# Mutating a Nanobody Against a Putative Phytoene Synthase

The target was a putative phytoene synthase from *Babesia ovis*, possibly a single domain of it.

Target sequence: MRIIGISSDEQIALGYVTNRSKYLLERLKAVEAMFNENVHRGIHELALTFKTMIYSILSCYKLVFGSVDANLRCHMRKTVFQFLAILKQSIETAPKSQLLPKHLAEIKQEMQEISHSFETFGLSFAPLLQEVFAT

Starting nanobody, numbered sequentially along the chain: QVQLQESGGGLVQAGGSLRLSCAASGSSISNQPVGWYRQAPGKQRELVAHSLAVNLTRYADSVKGRFTISRDNAKNTVYLQMNSLKPEDTAVYYCNANIYTEENFGLSYWGQGTQVTVSS

Here is the predicted structure of the unmutated complex.
């Protein structure tokens, strides 16, 4: 026996997460011009956009549904994975003149802080950061 | 085994156009970072265009406004449309794909290259 309210809540949650994920992809387009002008500034804005969007999704979801459940965590893990792939490729494709060692150190520190801030939601990505900066 | 095969290179007069293709096999390149690099004789290999994500593409300054990267996911293929070609665009053009999986976070694959020669 299934209760229609439970199914409706799951449908609303899935729709919310899906709509917020589309918004993140649209935000990447807004960052593109900046990325092409100055890659260090572009990476910083990408990281800020990622952090802001993830927190917005988690905060609003928790406010509406009372907790962060497995469906949200699964979707957010996929989003984090996609962001880290983009970040790694951004670093590897950048001209050396635009992404100096000091810039990489700043980006790494910022990402470590973001990863730490995600620990309470089970979305820490510290192990993957070694892969991102391995070069 | 991921393999990339470039095609569409050749000889073209300055001001002309070419369209390069890179067909991938062995893995899907949908939603994966893919791009084009080039290497002229005596020079280091340089980025031409790289699609990092659906709405995030990076172009070298020297090709902005003239070259466009695009994808056909149904054919597992990435393209480089090159317009208003100049002699300094003469180079071997290489396709690059970077495959991200839970087992391997980024494995880089390169094609064999295709020669583009722009005569004046």
């Amino acid at each position: 026996m299934r209760i229609i309210g439970i199914s409706s809540d799951e449908q609303i949650a899935l729709g919310y997460v899906t709509n917020r994920s589309k918004y993140l992809l649209e935000r990447l387009k807004a960052v593109e011009a900046m990325f092409n002008e100055n890659v260090h500034r572009g990476i910083h804005e990408l990281a800020l956009t990622f952090k802001t969007m993830i927190y917005s999704i988690l905060s609003c979801y928790k406010l509406v549904f009372g907790s962060v459940d497995a469906n949200l965590r699964c979707h957010m893990r996929k989003t984090v994975f996609q962001f880290l792939a983009i970040l790694k490729q951004s670093i590897e494709t950048a001209p050396k003149s635009q992404l100096l060692p000091k810039h990489l150190a700043e980006i790494k520190q910022e990402m470590q802080e973001i990863s730490h801030s995600f620990e309470t939601f089970g979305l820490s990505f510290a192990p993957l950061l070694q892969e991102v900066f391995a070069t | 085994q991921v393999q990339l095969q470039e095609s569409g290179g050749g000889l073209v007069q300055a001001g002309g156009s070419l369209r390069l293709s890179c067909a991938a096999s062995g893995s899907s390149i949908s939603n994966q970072p893919v791009g084009w690099y080039r290497q002229a004789p005596g020079k280091q290999r340089e980025l031409v265009a790289h699609s990092l994500a659906v709405n995030l593409t990076r172009y070298a300054d020297s090709v902005k406004g003239r070259f466009t990267i695009s994808r056909d996911n149904a054919k597992n293929t990435v393209y480089l449309q090159m317009n208003s070609l100049k002699p300094e665009d003469t180079a071997v053009y290489y396709c690059n794909a970077n495959i991200y999986t839970e087992e391997n976070f980024g494995l880089s694959y390169w094609g064999q290259g295709t020669q583009v020669t722009v005569s004046s």

All structures and outcomes below were model predictions, and none was tested experimentally.

## Step 1: Asn55→Ile

The starting nanobody served as the current lead, and its CDR2 residue Asn55 rested against target Lys29. The binder carrying Asn55→Ile was predicted to bind less well and was discarded. No reliable complex emerged, but a branched hydrocarbon may have been a poor neighbour for the charged lysine.

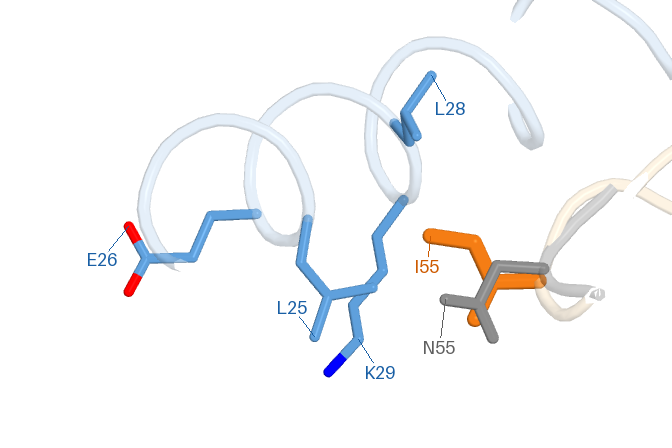
Asn55→Ile near target Leu28 and Lys29, with the old side chain gray, the new one orange and target residues blue. In every panel, a dashed line is a polar contact in that particular model; the text goes by what most predictions agree on, which may be fewer bonds.

## Step 2: Arg58→Trp

Binder Arg58, in CDR2, lay against target Phe35 and Pro95. Introduced here, Arg58→Trp was a setback for predicted binding and was dropped. The nanobody docked differently, with tryptophan hydrogen-bonding to target Asp9 and touching Ile12, Val64 and Phe65. The rigid indole perhaps fitted poorly at the original site.

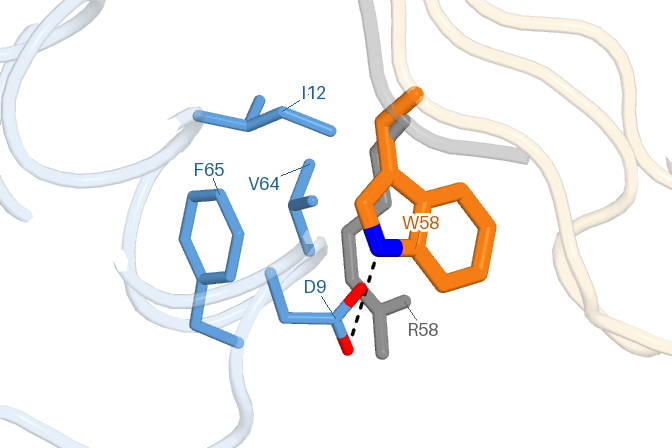
Arg58→Trp with target Asp9, Ile12, Val64 and Phe65, the old binder overlaid on the new pose.

## Step 3: Leu52→Glu

Binder Leu52, also in CDR2, nestled against target Phe35, Gln89 and Ser90. For Leu52→Glu, the model indicated greatly impaired binding, so leucine stayed. The variant could not be placed with confidence, plausibly because burying a carboxylate beside a phenyl ring is costly.

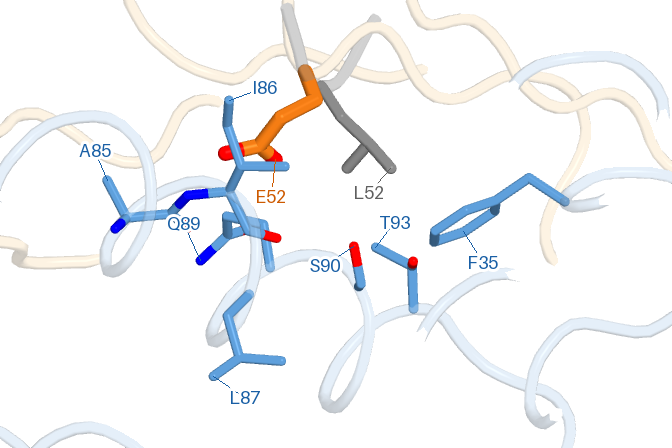
Leu52→Glu overlaid on the earlier pose, near target Phe35, Gln89 and Ser90.

## Step 4: Leu52→Gln

Leu52→Gln put a neutral amide where leucine had met target Phe35, Gln89 and Ser90. This binder was predicted to fall far short of the current lead and was set aside. It too lacked a convincing pose, suggesting that charge alone had not explained the glutamate result and that nonpolar contact mattered.

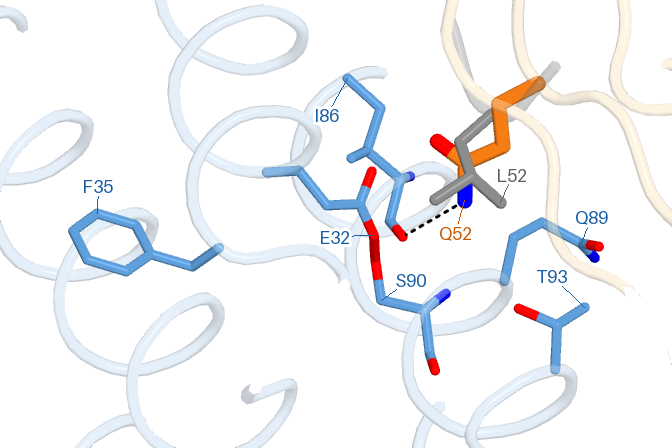
Leu52→Gln among target Phe35, Gln89 and Ser90.

## Step 5: Leu56→Asp

In the binder's CDR2, Leu56 touched target Glu32 and Phe35. Leu56→Asp was a severe setback for modelled binding and was not kept. No dependable structure resulted. Aspartate probably sacrificed packing against the ring while bringing like charges together.

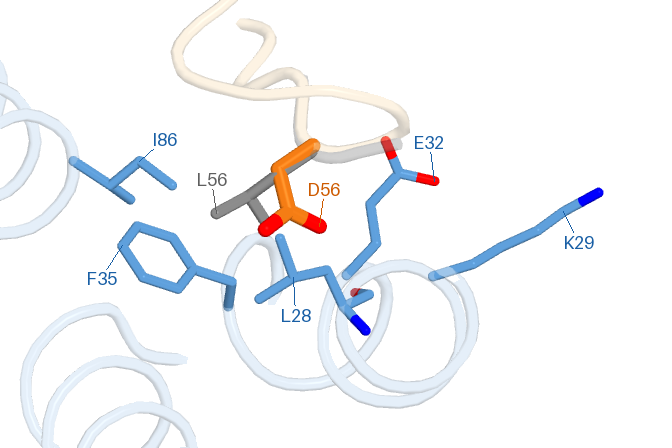
Leu56→Asp overlaid on the earlier pose, beside target Glu32 and Phe35.

## Step 6: Ala53→Ile

The methyl group of binder Ala53, in CDR2, met target Ile86. Modelling Ala53→Ile gave much weaker binding, and alanine was retained. The variant's placement was uncertain, possibly because the space was too tight for a larger side chain.

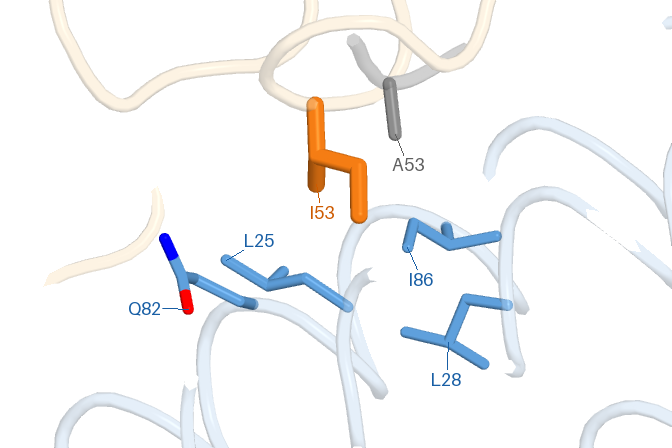
Ala53→Ile near target Gln82 and Ile86.

## Step 7: Asn55→Phe

Asn55→Phe replaced the binder amide beside target Lys29 with an aromatic ring. This variant was predicted to outperform the starting design and became the current lead.

Phe55 reached target Leu28, Leu46 and Ile86, while binder Arg58 gained hydrogen bonding to target Thr93. The gain probably came from covering this hydrophobic patch. Isoleucine, though also nonpolar, may have lacked the necessary reach or shape.

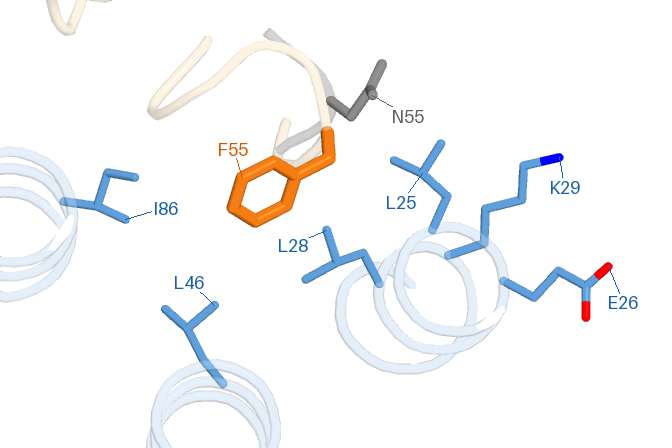
Asn55→Phe with target Leu28, Lys29, Leu46 and Ile86.

## Step 8: Leu52→Gly

Leu52→Gly removed the binder side chain facing target Phe35, Gln89 and Ser90. Introduced into the current lead, it was a major setback for predicted binding and was rejected. The model found no trustworthy arrangement. Glycine likely left a gap and loosened the loop.

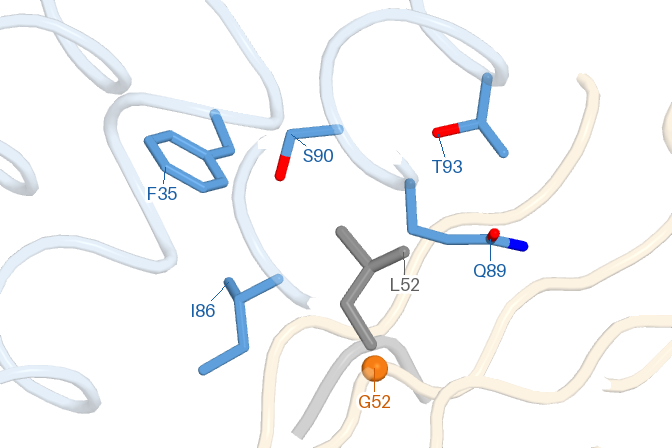
Leu52→Gly opposite target Phe35, Gln89 and Ser90.

## Step 9: Arg58→Phe

Binder Arg58 now touched target Phe35 and hydrogen-bonded to both the backbone and side chain of Thr93. For Arg58→Phe, computed binding was sharply impaired, so arginine remained. No clear docking emerged. A phenyl ring could not supply those hydrogen bonds, and both aromatic replacements pointed to a preference for a flexible, polar side chain.

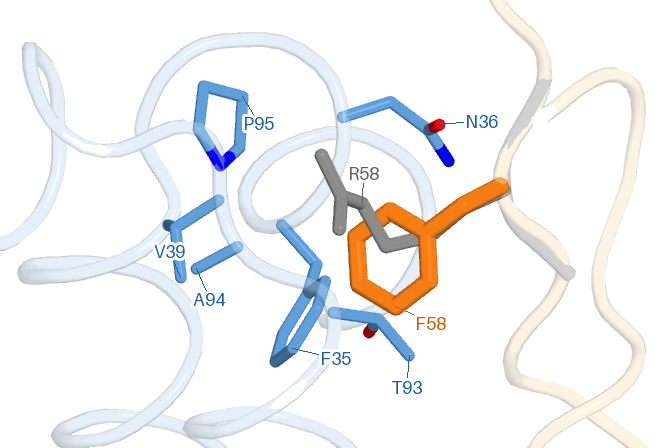
Arg58→Phe overlaid on the earlier pose, near target Phe35, Thr93 and Pro95.

## Step 10: Leu52→Thr

Leu52→Thr shortened the binder residue lying against target Phe35, Gln89 and Ser90. The mutant was predicted to trail the current lead by a wide margin and was dropped. Its position was unresolved, but threonine was probably too short and polar to replace leucine's packing.

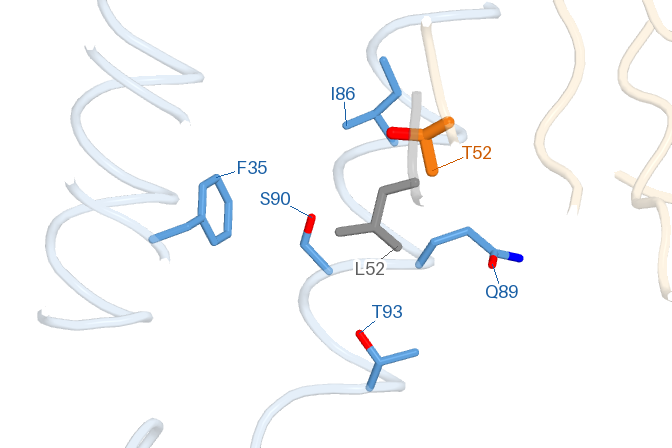
Leu52→Thr beside target Phe35, Gln89 and Ser90.

## Step 11: Glu102→Ser

Glu102, in the binder's CDR3, only grazed target Phe81. Glu102→Ser was roughly neutral for predicted binding, and the current lead stood. Serine made equally marginal contact, suggesting that neither side chain contributed much.

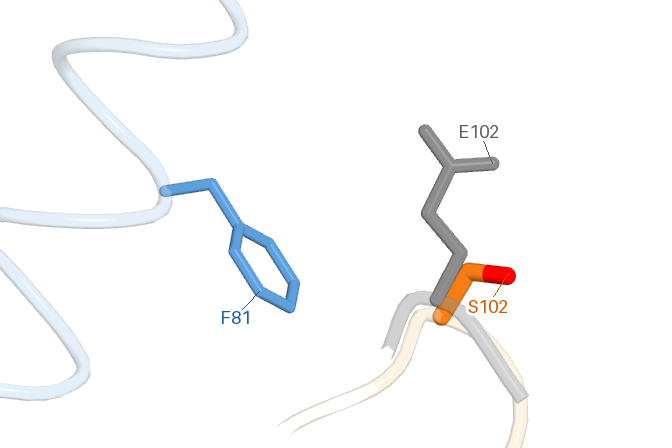
Glu102→Ser near target Phe81.

## Step 12: Leu52→Phe

Leu52→Phe enlarged the binder side chain contacting target Phe35, Gln89 and Ser90. The model reported much poorer binding, and the mutation was discarded.

The ring kept those partners and added target Ile86. However, binder Ala53 and Phe55 both lost Ile86, and binder His50 lost target Thr93. The added bulk apparently disturbed its neighbours without adequate compensation.

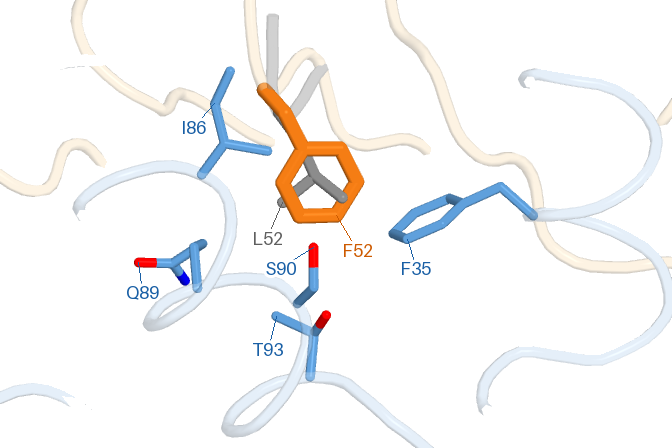
Leu52→Phe among target Phe35, Ile86, Gln89, Ser90 and Thr93.

## Step 13: Leu56→Trp

Leu56→Trp placed an indole where the binder's leucine had touched target Glu32 and Phe35. This variant was predicted to bind far less well than the current lead and was not retained. It had no credible pose. Crowding was a likely cause, which together with the aspartate result suggested a need for a medium-sized nonpolar residue.

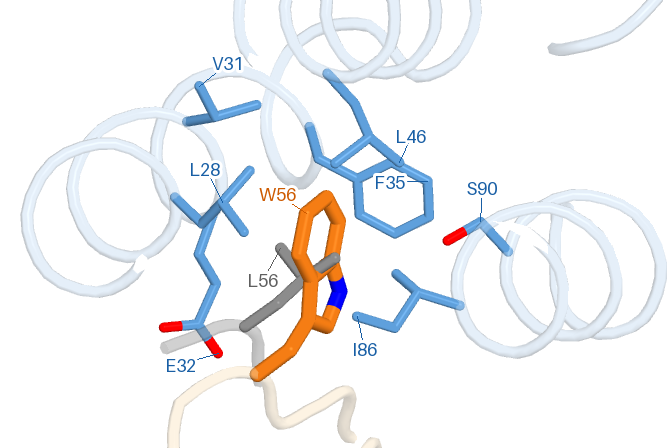
Leu56→Trp near target Leu28, Glu32 and Phe35.

## Step 14: Ala53→Pro

Binder Ala53 still abutted target Ile86. Ala53→Pro was a large setback for computed binding, so alanine stayed. No well-defined complex was obtained. Proline restricts the backbone and lacks an amide hydrogen, so it may have distorted CDR2.

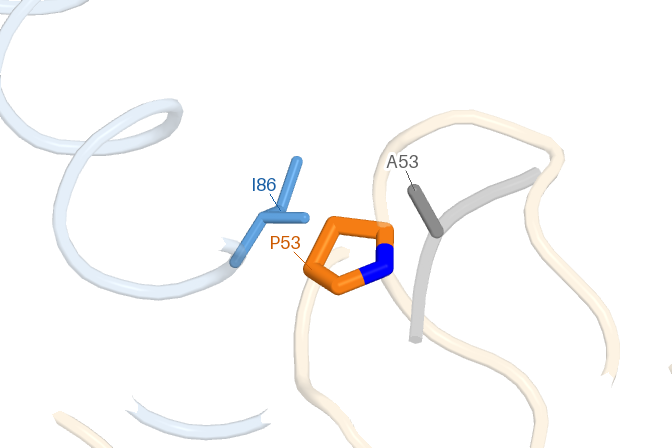
Ala53→Pro overlaid on the earlier pose, beside target Ile86.

## Step 15: Thr101→Trp

Binder Thr101, in CDR3, scarcely reached target Phe81. For Thr101→Trp, the model indicated impaired binding, and threonine was kept.

Tryptophan likewise only brushed Phe81. Elsewhere, binder Phe55 lost target Ile86, binder Phe105 lost target Ala85, and binder Arg58 lost a hydrogen bond to target Thr93. The nanobody may have shifted, although the local contacts did not explain why.

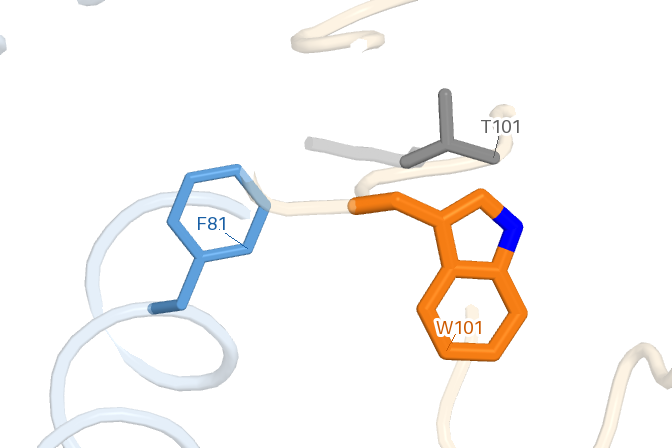
Thr101→Trp near target Phe81.

## Step 16: Phe55→Arg

Phe55→Arg replaced the binder ring covering target Leu28, Leu46 and Ile86. The resulting binder was predicted to underperform the current lead and was set aside.

Arginine lay against target Lys29, as asparagine had. Binder Thr57 gained a hydrogen bond to target Glu32, and the backbone of binder Tyr59 gained one to target Asn36. These apparently did not make up for uncovering the hydrophobic patch.

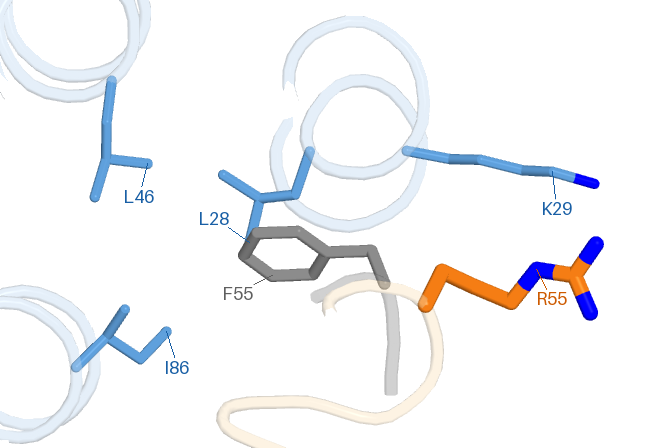
Phe55→Arg with target Leu28, Lys29, Leu46 and Ile86.

## Step 17: Leu52→Tyr

Leu52→Tyr put a phenol where the binder's leucine had met target Phe35, Gln89 and Ser90. The mutation was an improvement for predicted binding, and this variant became the current lead.

Tyrosine preserved those contacts and also touched and hydrogen-bonded to target Thr93. Binder His50 gained a hydrogen bond to target Gln89, while binder Arg58 lost its bond to the Thr93 side chain. Phenylalanine had fared far worse in the same background, which singled out the hydroxyl group. Its bond to Thr93 probably held the ring where it did not displace neighbouring residues from target Ile86.

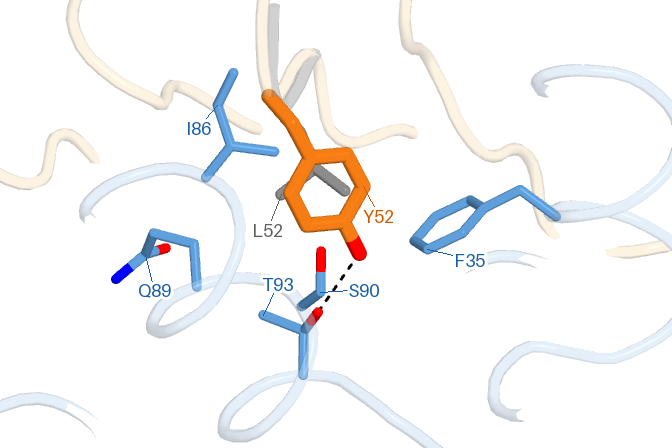
Leu52→Tyr among target Phe35, Ile86, Gln89, Ser90 and Thr93.

## The final design and the target's preferences

The best design carried Asn55→Phe and Leu52→Tyr. It was predicted to bind far better than the starting nanobody, with moderate confidence in its modelled interface.

Final sequence: QVQLQESGGGLVQAGGSLRLSCAASGSSISNQPVGWYRQAPGKQRELVAHSYAVFLTRYADSVKGRFTISRDNAKNTVYLQMNSLKPEDTAVYYCNANIYTEENFGLSYWGQGTQVTVSS

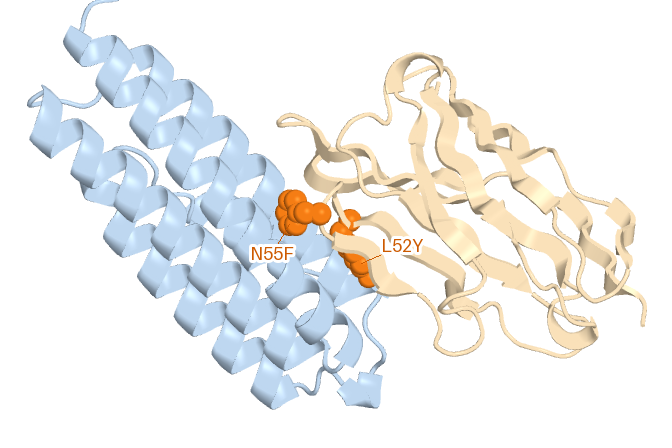
The final complex, with the target pale blue, the binder pale orange and the mutated side chains Tyr52 and Phe55 as orange spheres.

The predictions favored a closely fitted CDR2. Binder position 52 did best with tyrosine, which combined packing against target Phe35 with a hydrogen bond to Thr93. Position 55 did best with phenylalanine, which in the final model covered target Leu28 and Ile86. Around them, the preferred binder residues were a small Ala53, a medium-sized nonpolar Leu56 and an Arg58 able to bond to the backbone of target Thr93.

Other contacts were never varied, so their requirements remained untested. The backbones of binder Thr57 and Tyr59 bonded to target Asn36, and binder His50, Asn98 and Tyr100 bonded to target Gln89. The CDR3 rings of Tyr100 and Phe105 lay across target Phe81, Ala85 and Lys88.

The predictions argued against small, acidic or amide residues at binder position 52, and against phenylalanine there. They also disfavored isoleucine or proline at 53, isoleucine or arginine at 55, aspartate or tryptophan at 56, aromatic replacements at 58 and tryptophan at 101. Overall, they favored added bulk only where it reached a hydrophobic patch or a hydrogen-bond partner while largely preserving the neighbouring contacts.